The target is a putative antibiotic synthesis protein from Sodalis praecaptivus: MTADYIRKLIYKIACDTTGEAVEMINASGRLTIPARDAIEFMVRLEALLDCSLGWTRYQPLTISVDELTDIVHRAYHARASAGKAFFSYHP

The starting binder was this nanobody, numbered sequentially along its chain: QVQLQESGGGSVQPGGSLTLSCAASGYTLNVLMRGWFRQAPGKENEGVAAIEIFGGETTYADSVKGRFTISRDNAKDTVYLRMNSLKPEDTAIYYCASLVYNRRTGEDYMYWGQGTQVTVSS

This is the structural model for those sequences.
């Protein structure tokens, strides 16, 4: 799962759920997804990645494509070692 | 940034049960792991249970395996720790924690709740 693949999925789903042209999202580099569409966007993204991102609130999603891509990419690749690393943290 | 609030602590007799809750608010998209730590008087902080958000994998300390269960409710941004067969040794302040990816630094940071007291005594 590469960052480029995740980025392409984000663009495709954003266009499909909002009706916004991909060229407009490309020009701004940002997602501005109203609350009514944000849950559907996240559900579709999670389904294609076979994961959970924990987004279930009725609220708008305003984030750069690169930031969301990096968050998803980090979460996807952290899976194997996360449990041991978690218990190593101390206050 | 994520903010955490624990609830559900209290006093029970040995063999009893409690369920702790940890509600998250604020920005939560960059949370990698959520879980529970505890600190008993005079002892070091220890990890109890953790859940990996992306894939749902769980991890437990050996001392609680088979007795404690971590679960989540994504609709409420809440994780739970169901504690069964409680022993006096489980007496501690329980802290919920979230491991958060900081894209700017490329590092992971742990955010902590305030803690909730669990007391197991006769």
């Amino acid at each position: 799962m590469t960052a480029d693949y995740i980025r392409k999925l984000i663009y495709k789903i954003a266009c499909d759920t909002t009706g916004e042209a991909v060229e407009m999202i490309n020009a701004s580099g940002r997602l501005t997804i109203p609350a009514r569409d944000a849950i559907e966007f996240m559900v579709r993204l999670e389904a294609l990645l076979d994961c959970s991102l924990g987004w279930t609130r009725y609220q708008p999603l305003t984030i750069s494509v690169d930031e969301l891509t990096d968050i998803v990419h980090r979460a996807y690749h952290a899976r194997a070692s996360a449990g041991k690393a978690f218990f190593s943290y101390h206050p | 940034q994520v903010q955490l609030q624990e609830s559900g602590g209290g006093s029970v007799q040995p063999g009893g049960s409690l369920t702790l809750s940890c509600a998250a608010s604020g920005y939560t998209l960059n949370v990698l792991m959520r879980g529970w730590f505890r600190q008993a008087p005079g002892k070091e902080n220890e990890g109890v249970a953790a859940i990996e958000i992306f894939g749902g994998e769980t991890t437990y300390a050996d001392s609680v395996k088979g007795r404690f269960t971590i679960s989540r409710d994504n609709a409420k941004d809440t994780v739970y720790l169901r504690m069964n067969s409680l022993k006096p040794e489980d007496t501690a302040i329980y802290y919920c924690a979230s491991l958060v990816y900081n894209r700017r630094t490329g590092e992971d940071y742990m955010y902590w709740g305030q803690g909730t007291q669990v007391t197991v005594s006769s």

All structures and effects on binding described here came from computational prediction rather than measurement.

## Variant 1: F54E

The CDR2 edit F54E gave a predicted loss. In the starting design, F54 lay against target C51, L53, A75, Y76 and R79, and its backbone hydrogen-bonded to that of target S52. The variant could not be placed reliably. One possible reading is that a carboxylate was poorly accommodated among these mostly nonpolar neighbors, despite the nearby arginine. The starting design remained the incumbent.

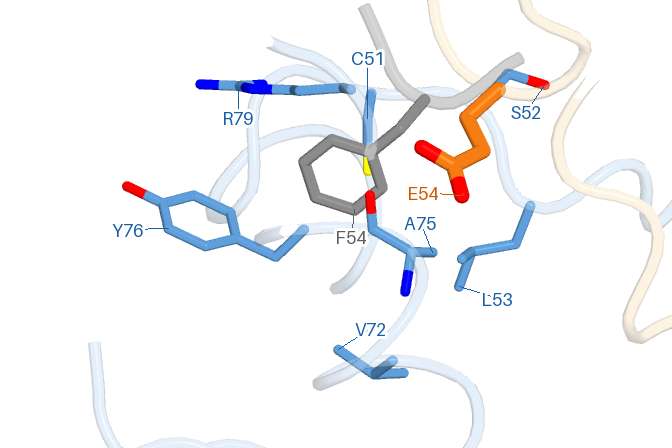
F54E near target C51, L53, A75, Y76 and R79, with the old side chain gray, the new one orange and target residues blue. These views use one predicted model apiece and draw its polar contacts as dashes; the text counts only contacts that most of the models share.

## Variant 2: Y101Q

Y101Q, in CDR3, was expected to reduce affinity and was not kept. The tyrosine had rested against target R74, on a helix. Aromatic rings make good partners for arginine, offering a flat face to its chain and guanidinium group. A flexible glutamine probably supplied less of that support, although the model gave no dependable pose to confirm it.

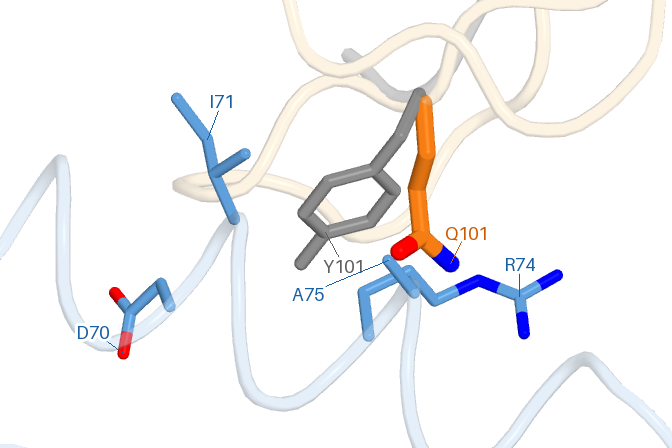
Y101Q, with the variant laid onto the earlier design's pose, beside target D70, I71, R74 and A75.

## Variant 3: R103S

With R103S, also in CDR3, predicted binding was essentially unchanged. The arginine had lain along target D66, E67 and D70, an acidic stretch of helix, and formed a salt bridge with D70. Serine touched only D70, while binder Y101 gained a hydrogen bond to that residue. This bond may have compensated, or the salt bridge may have been worth little, as is common where water competes for the charges. The incumbent stood.

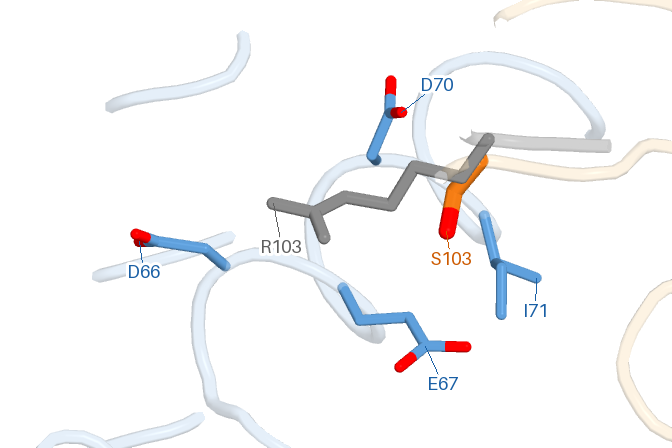
R103S beside target D66, E67, D70 and I71.

## Variant 4: F54Y and L99F

Combining F54Y in CDR2 with L99F in CDR3 produced a large predicted loss, and neither edit was retained. The first added a hydroxyl to a ring already surrounded by target residues. The second enlarged a leucine that had contacted target F86 and Y89. Crowding was plausible at either site, but the binding mode was uncertain and the two effects could not be separated.

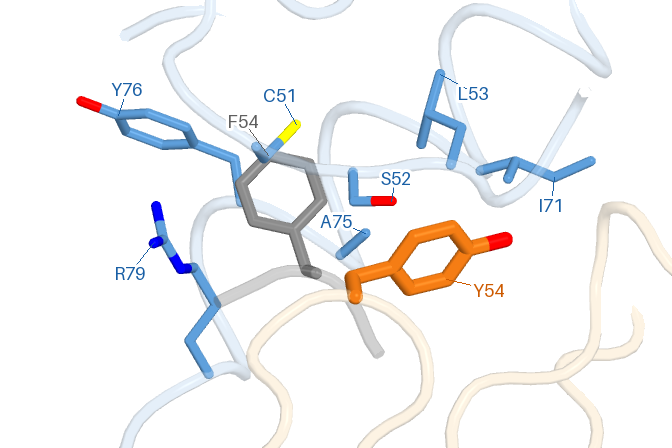
F54Y among target C51, S52, L53, A75, Y76 and R79.

## Variant 5: Y101F

The CDR3 edit Y101F was computed to be neutral, leaving the incumbent in place. Phenylalanine preserved the tyrosine's contact with target R74 and also touched D70. Set beside the glutamine variant, this suggested that the ring was the useful part of Y101 and that its hydroxyl was dispensable.

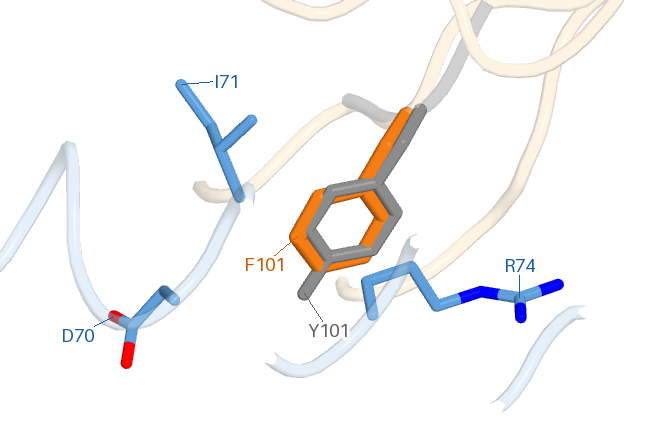
F101, from the Y101F edit, next to target D70, I71 and R74.

## Variant 6: F54L

F54L, in CDR2, was computed to be unfavorable and was dropped. Leucine retained hydrophobic character, but its branched shape may have fitted poorly where the flat ring had met target C51, L53, A75, Y76 and R79. No trustworthy pose emerged to test this idea. Since a nonpolar replacement also lost ground, charge alone could not account for the sensitivity of this position.

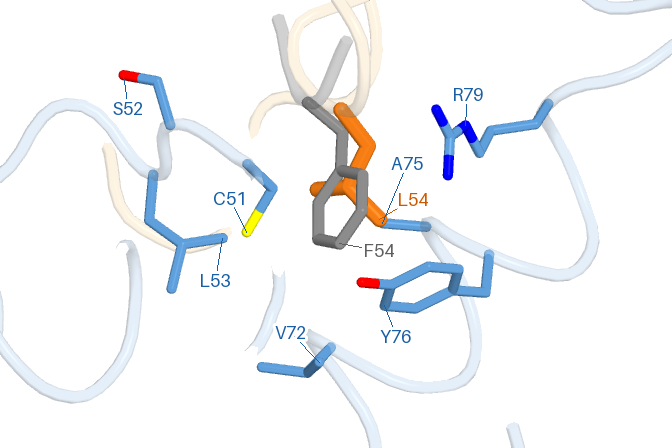
F54L among target C51, L53, A75, Y76 and R79.

## Variant 7: N30W

A predicted loss followed the CDR1 edit N30W, so the incumbent was unchanged. The asparagine had sat against target I71. Tryptophan can pair well with isoleucine, but only where there is room for its rigid indole. Space beside this helix may have been too limited, though the variant's position on the target remained unresolved.

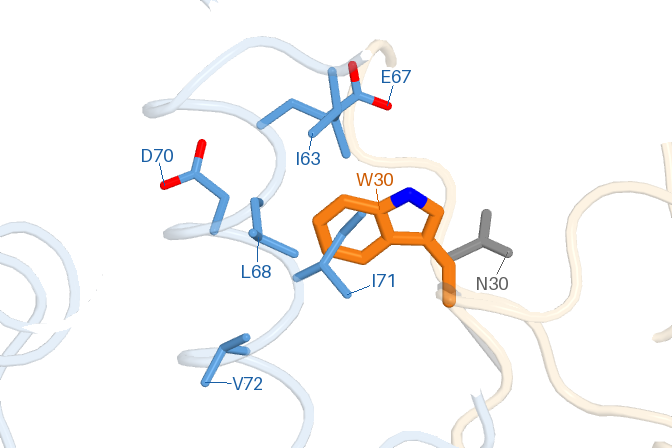
N30W, with the variant superimposed on the earlier design's pose, near target E67, L68, D70 and I71.

## Variant 8: M33A

M33A, in CDR1, was expected to enhance affinity, and this variant became the incumbent. Alanine contacted the same target residues as methionine had, A82 and F86. Binder A97 now reached F86 as well, and binder L99 exchanged target Y89 for A85, while binder N45 lost its contact with target P91. The long methionine had apparently been unnecessary, and removing it may have let the target helix settle more snugly against the nanobody.

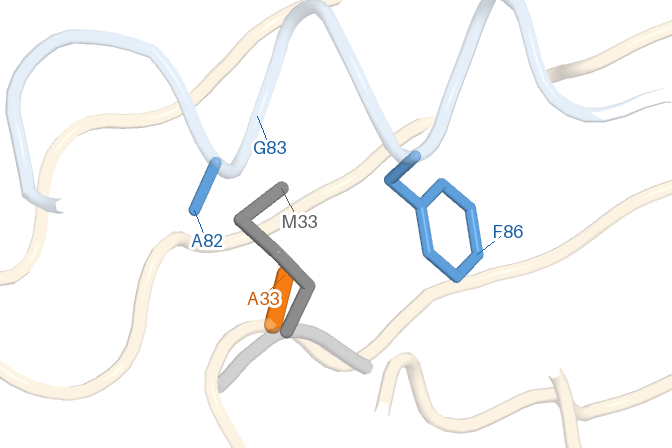
M33A facing target A82, G83 and F86.

## Variant 9: L29F

On the new incumbent, the CDR1 edit L29F brought no clear predicted change and was not adopted. Leucine had touched target W55, whereas phenylalanine also reached L61 and I71. Binder E52 gained hydrogen bonds to the backbone of target A80 and S81, but binder F54 and N74 both lost theirs to target S52. The extra hydrophobic contact thus seemed to be offset by a rearrangement elsewhere.

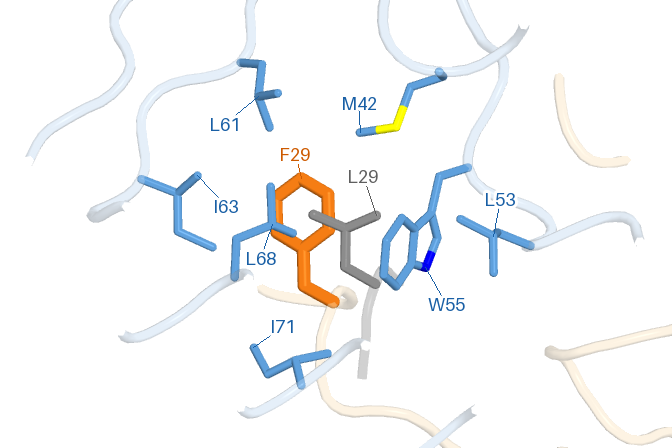
L29F near target W55, L61 and I71.

## Variant 10: L29F and R103S

Together, L29F in CDR1 and R103S in CDR3 were expected to reduce affinity, and the pair was set aside. F29 extended beyond target W55 to L61, I63, L68 and I71. S103 still touched target D70 but gave up the salt bridge and the contact with E67, while binder Y101 gained contacts with D70 and I71, including a hydrogen bond to D70. These contacts did not readily explain the result. Each edit had been neutral alone, R103S on the starting design, so tolerance of single edits did not guarantee tolerance of both.

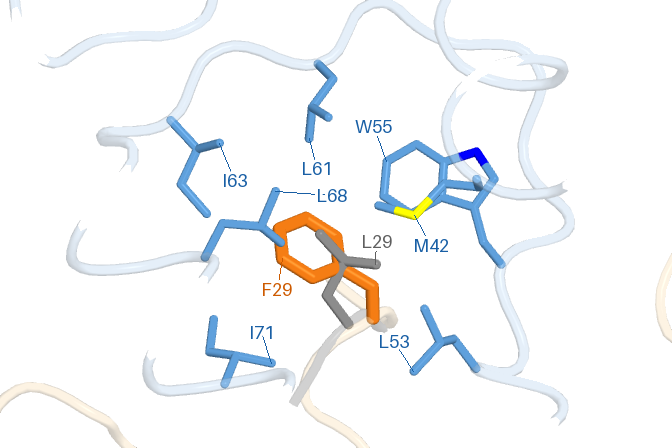
L29F in the double variant, among target W55, L61, I63, L68 and I71.

## Variant 11: F54A

F54A, in CDR2, yielded a predicted gain and joined M33A in the incumbent. Alanine gave up the ring's contacts with target C51, L53, A75 and Y76, yet kept the contact with R79 and the backbone hydrogen bond to S52. Binder N74 lost its hydrogen bond to target S52 but packed against T56, and binder G26 and D77 made new contacts with target R57.

The ring was therefore not essential. A methyl group may have let the binder seat better along this target loop, whereas glutamate and leucine still demanded space without matching the ring's shape. That comparison was imperfect, because those edits had been made without M33A.

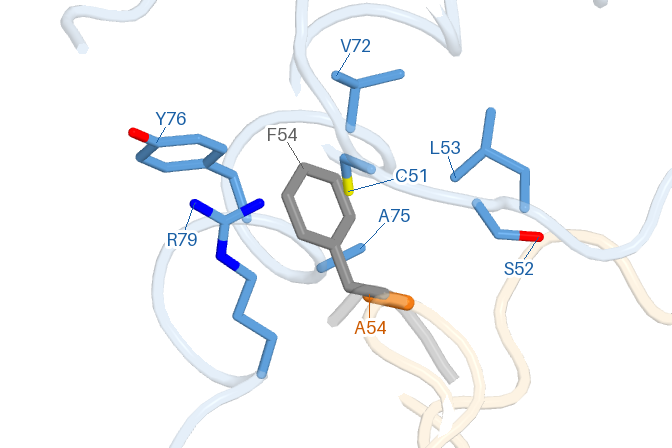
F54A near target C51, S52, L53, A75, Y76 and R79.

## Variant 12: T59W

Predicted affinity held about level with T59W, in CDR2, and the edit was not carried forward. Threonine had contacted target F87; tryptophan did so too and also covered G83. A glycine leaves an open patch on a helix, which may explain why so large a side chain fitted, but the added coverage brought no evident benefit.

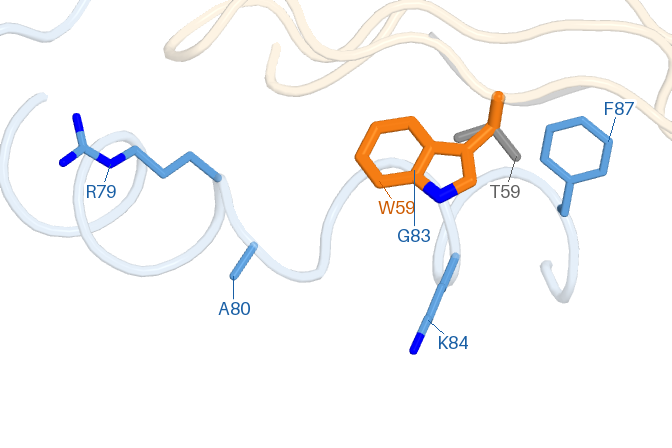
T59W against target G83 and F87.

## Variant 13: G35V

G35V, at the end of CDR1, was computed to be strongly unfavorable and was discarded. The glycine had only grazed target F86, while valine contacted F87. Binder T59 picked up target G83, but binder A33 lost target A82, and binder Y27 lost both its hydrogen bond to target E67 and its contact with I71. The space above the glycine was probably needed for the target's phenylalanines, and filling it appeared to disturb distant parts of the interface.

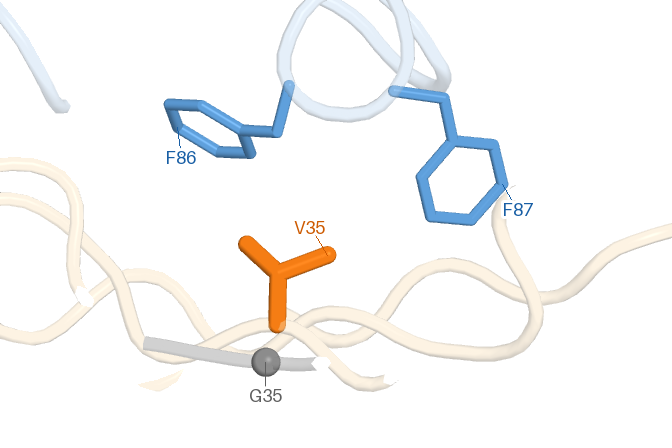
G35V beside target F86 and F87.

## Variant 14: Y101Q and M110S

The CDR3 pair Y101Q and M110S was expected to reduce affinity sharply, and no convincing pose was found. In the incumbent, which was retained, Y101 lay on target R74, while M110 packed against target F86 and Y89 and hydrogen-bonded to Y89 through its backbone. Polar replacements presumably weakened both patches. Y101Q had already been unfavorable on the starting design, and the share due to M110S was not isolated.

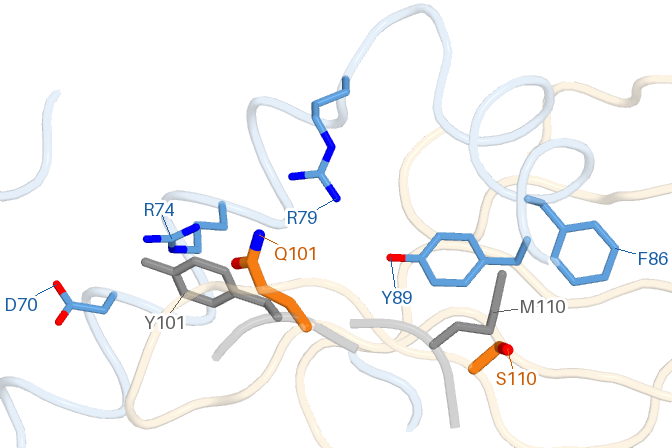
Y101Q and M110S with target D70, R74, F86 and Y89.

## Variant 15: G55E and T59P

G55E and T59P, both in CDR2, were computed to be favorable together and entered the incumbent. Glycine 55 had scarcely reached target R79, whereas glutamate packed against it and formed a salt bridge. Proline kept the threonine's contact with target F87 and added G83. Elsewhere, binder D77 gained a hydrogen bond to target T56, and binder A33 lost target A82. Charge pairing and a compact, rigid ring against the helix were both plausible contributors, but neither edit was tested alone.

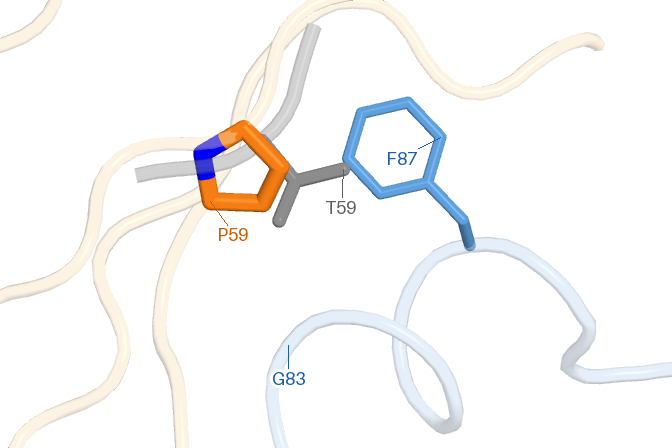
T59P against target G83 and F87.

## Variant 16: L29W

The CDR1 edit L29W led to a large predicted loss and was rejected. Leucine by then contacted target M42, W55 and I71; tryptophan kept these and added L61. However, binder N74 lost its packing and backbone hydrogen bond with target T56, and binder E52 moved from target R79 to G83, while binder A33 regained target A82. Phenylalanine alone had been tolerated on an earlier incumbent, so the larger indole may have exceeded the available space and shifted the binder.

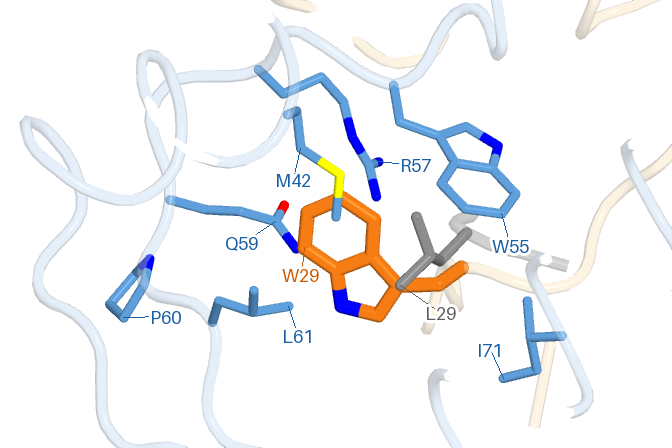
L29W among target M42, W55, L61 and I71.

## What the predictions favored

The best design carried M33A, F54A, G55E and T59P. Its predicted binding was far better than that of the starting design, although the modelled interface was only moderately confident.

Its sequence was: QVQLQESGGGSVQPGGSLTLSCAASGYTLNVLARGWFRQAPGKENEGVAAIEIAEGETPYADSVKGRFTISRDNAKDTVYLRMNSLKPEDTAIYYCASLVYNRRTGEDYMYWGQGTQVTVSS

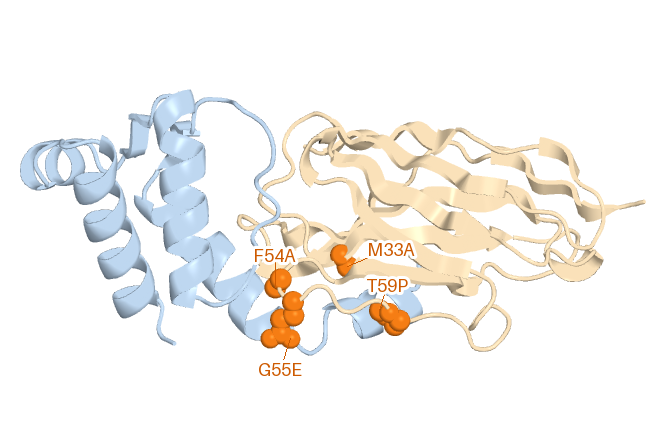
The final complex, with the target pale blue, the binder pale orange and side chains that differ from the start as orange spheres.

The predictions favored a close, uncrowded fit around target F86 and F87. Small binder residues, A33 and G35, suited this region, with F37, A50, P59, A97, L99 and M110 providing nonpolar contact around the rings. Alanine was also preferred at binder position 54, where the backbone paired with target S52. Leucine at binder position 29 was sufficient for the hydrophobic patch of target M42, W55 and I71.

The target's arginines were met by aromatic or acidic binder residues: a ring at position 101 together with D108 for R74, E55 for R79, and framework D77 for R57. Of these, only position 101 was varied alone, and E55 was favored jointly with P59. Binder R103 paired with target D70 and appeared dispensable by itself, though not alongside L29F.

The predictions argued against tryptophan at binder positions 29 and 30, valine at 35, glutamate or leucine at 54, and glutamine at 101. Added bulk alone never gave a predicted gain, whereas trimming the side chain at 33 or 54 to alanine did.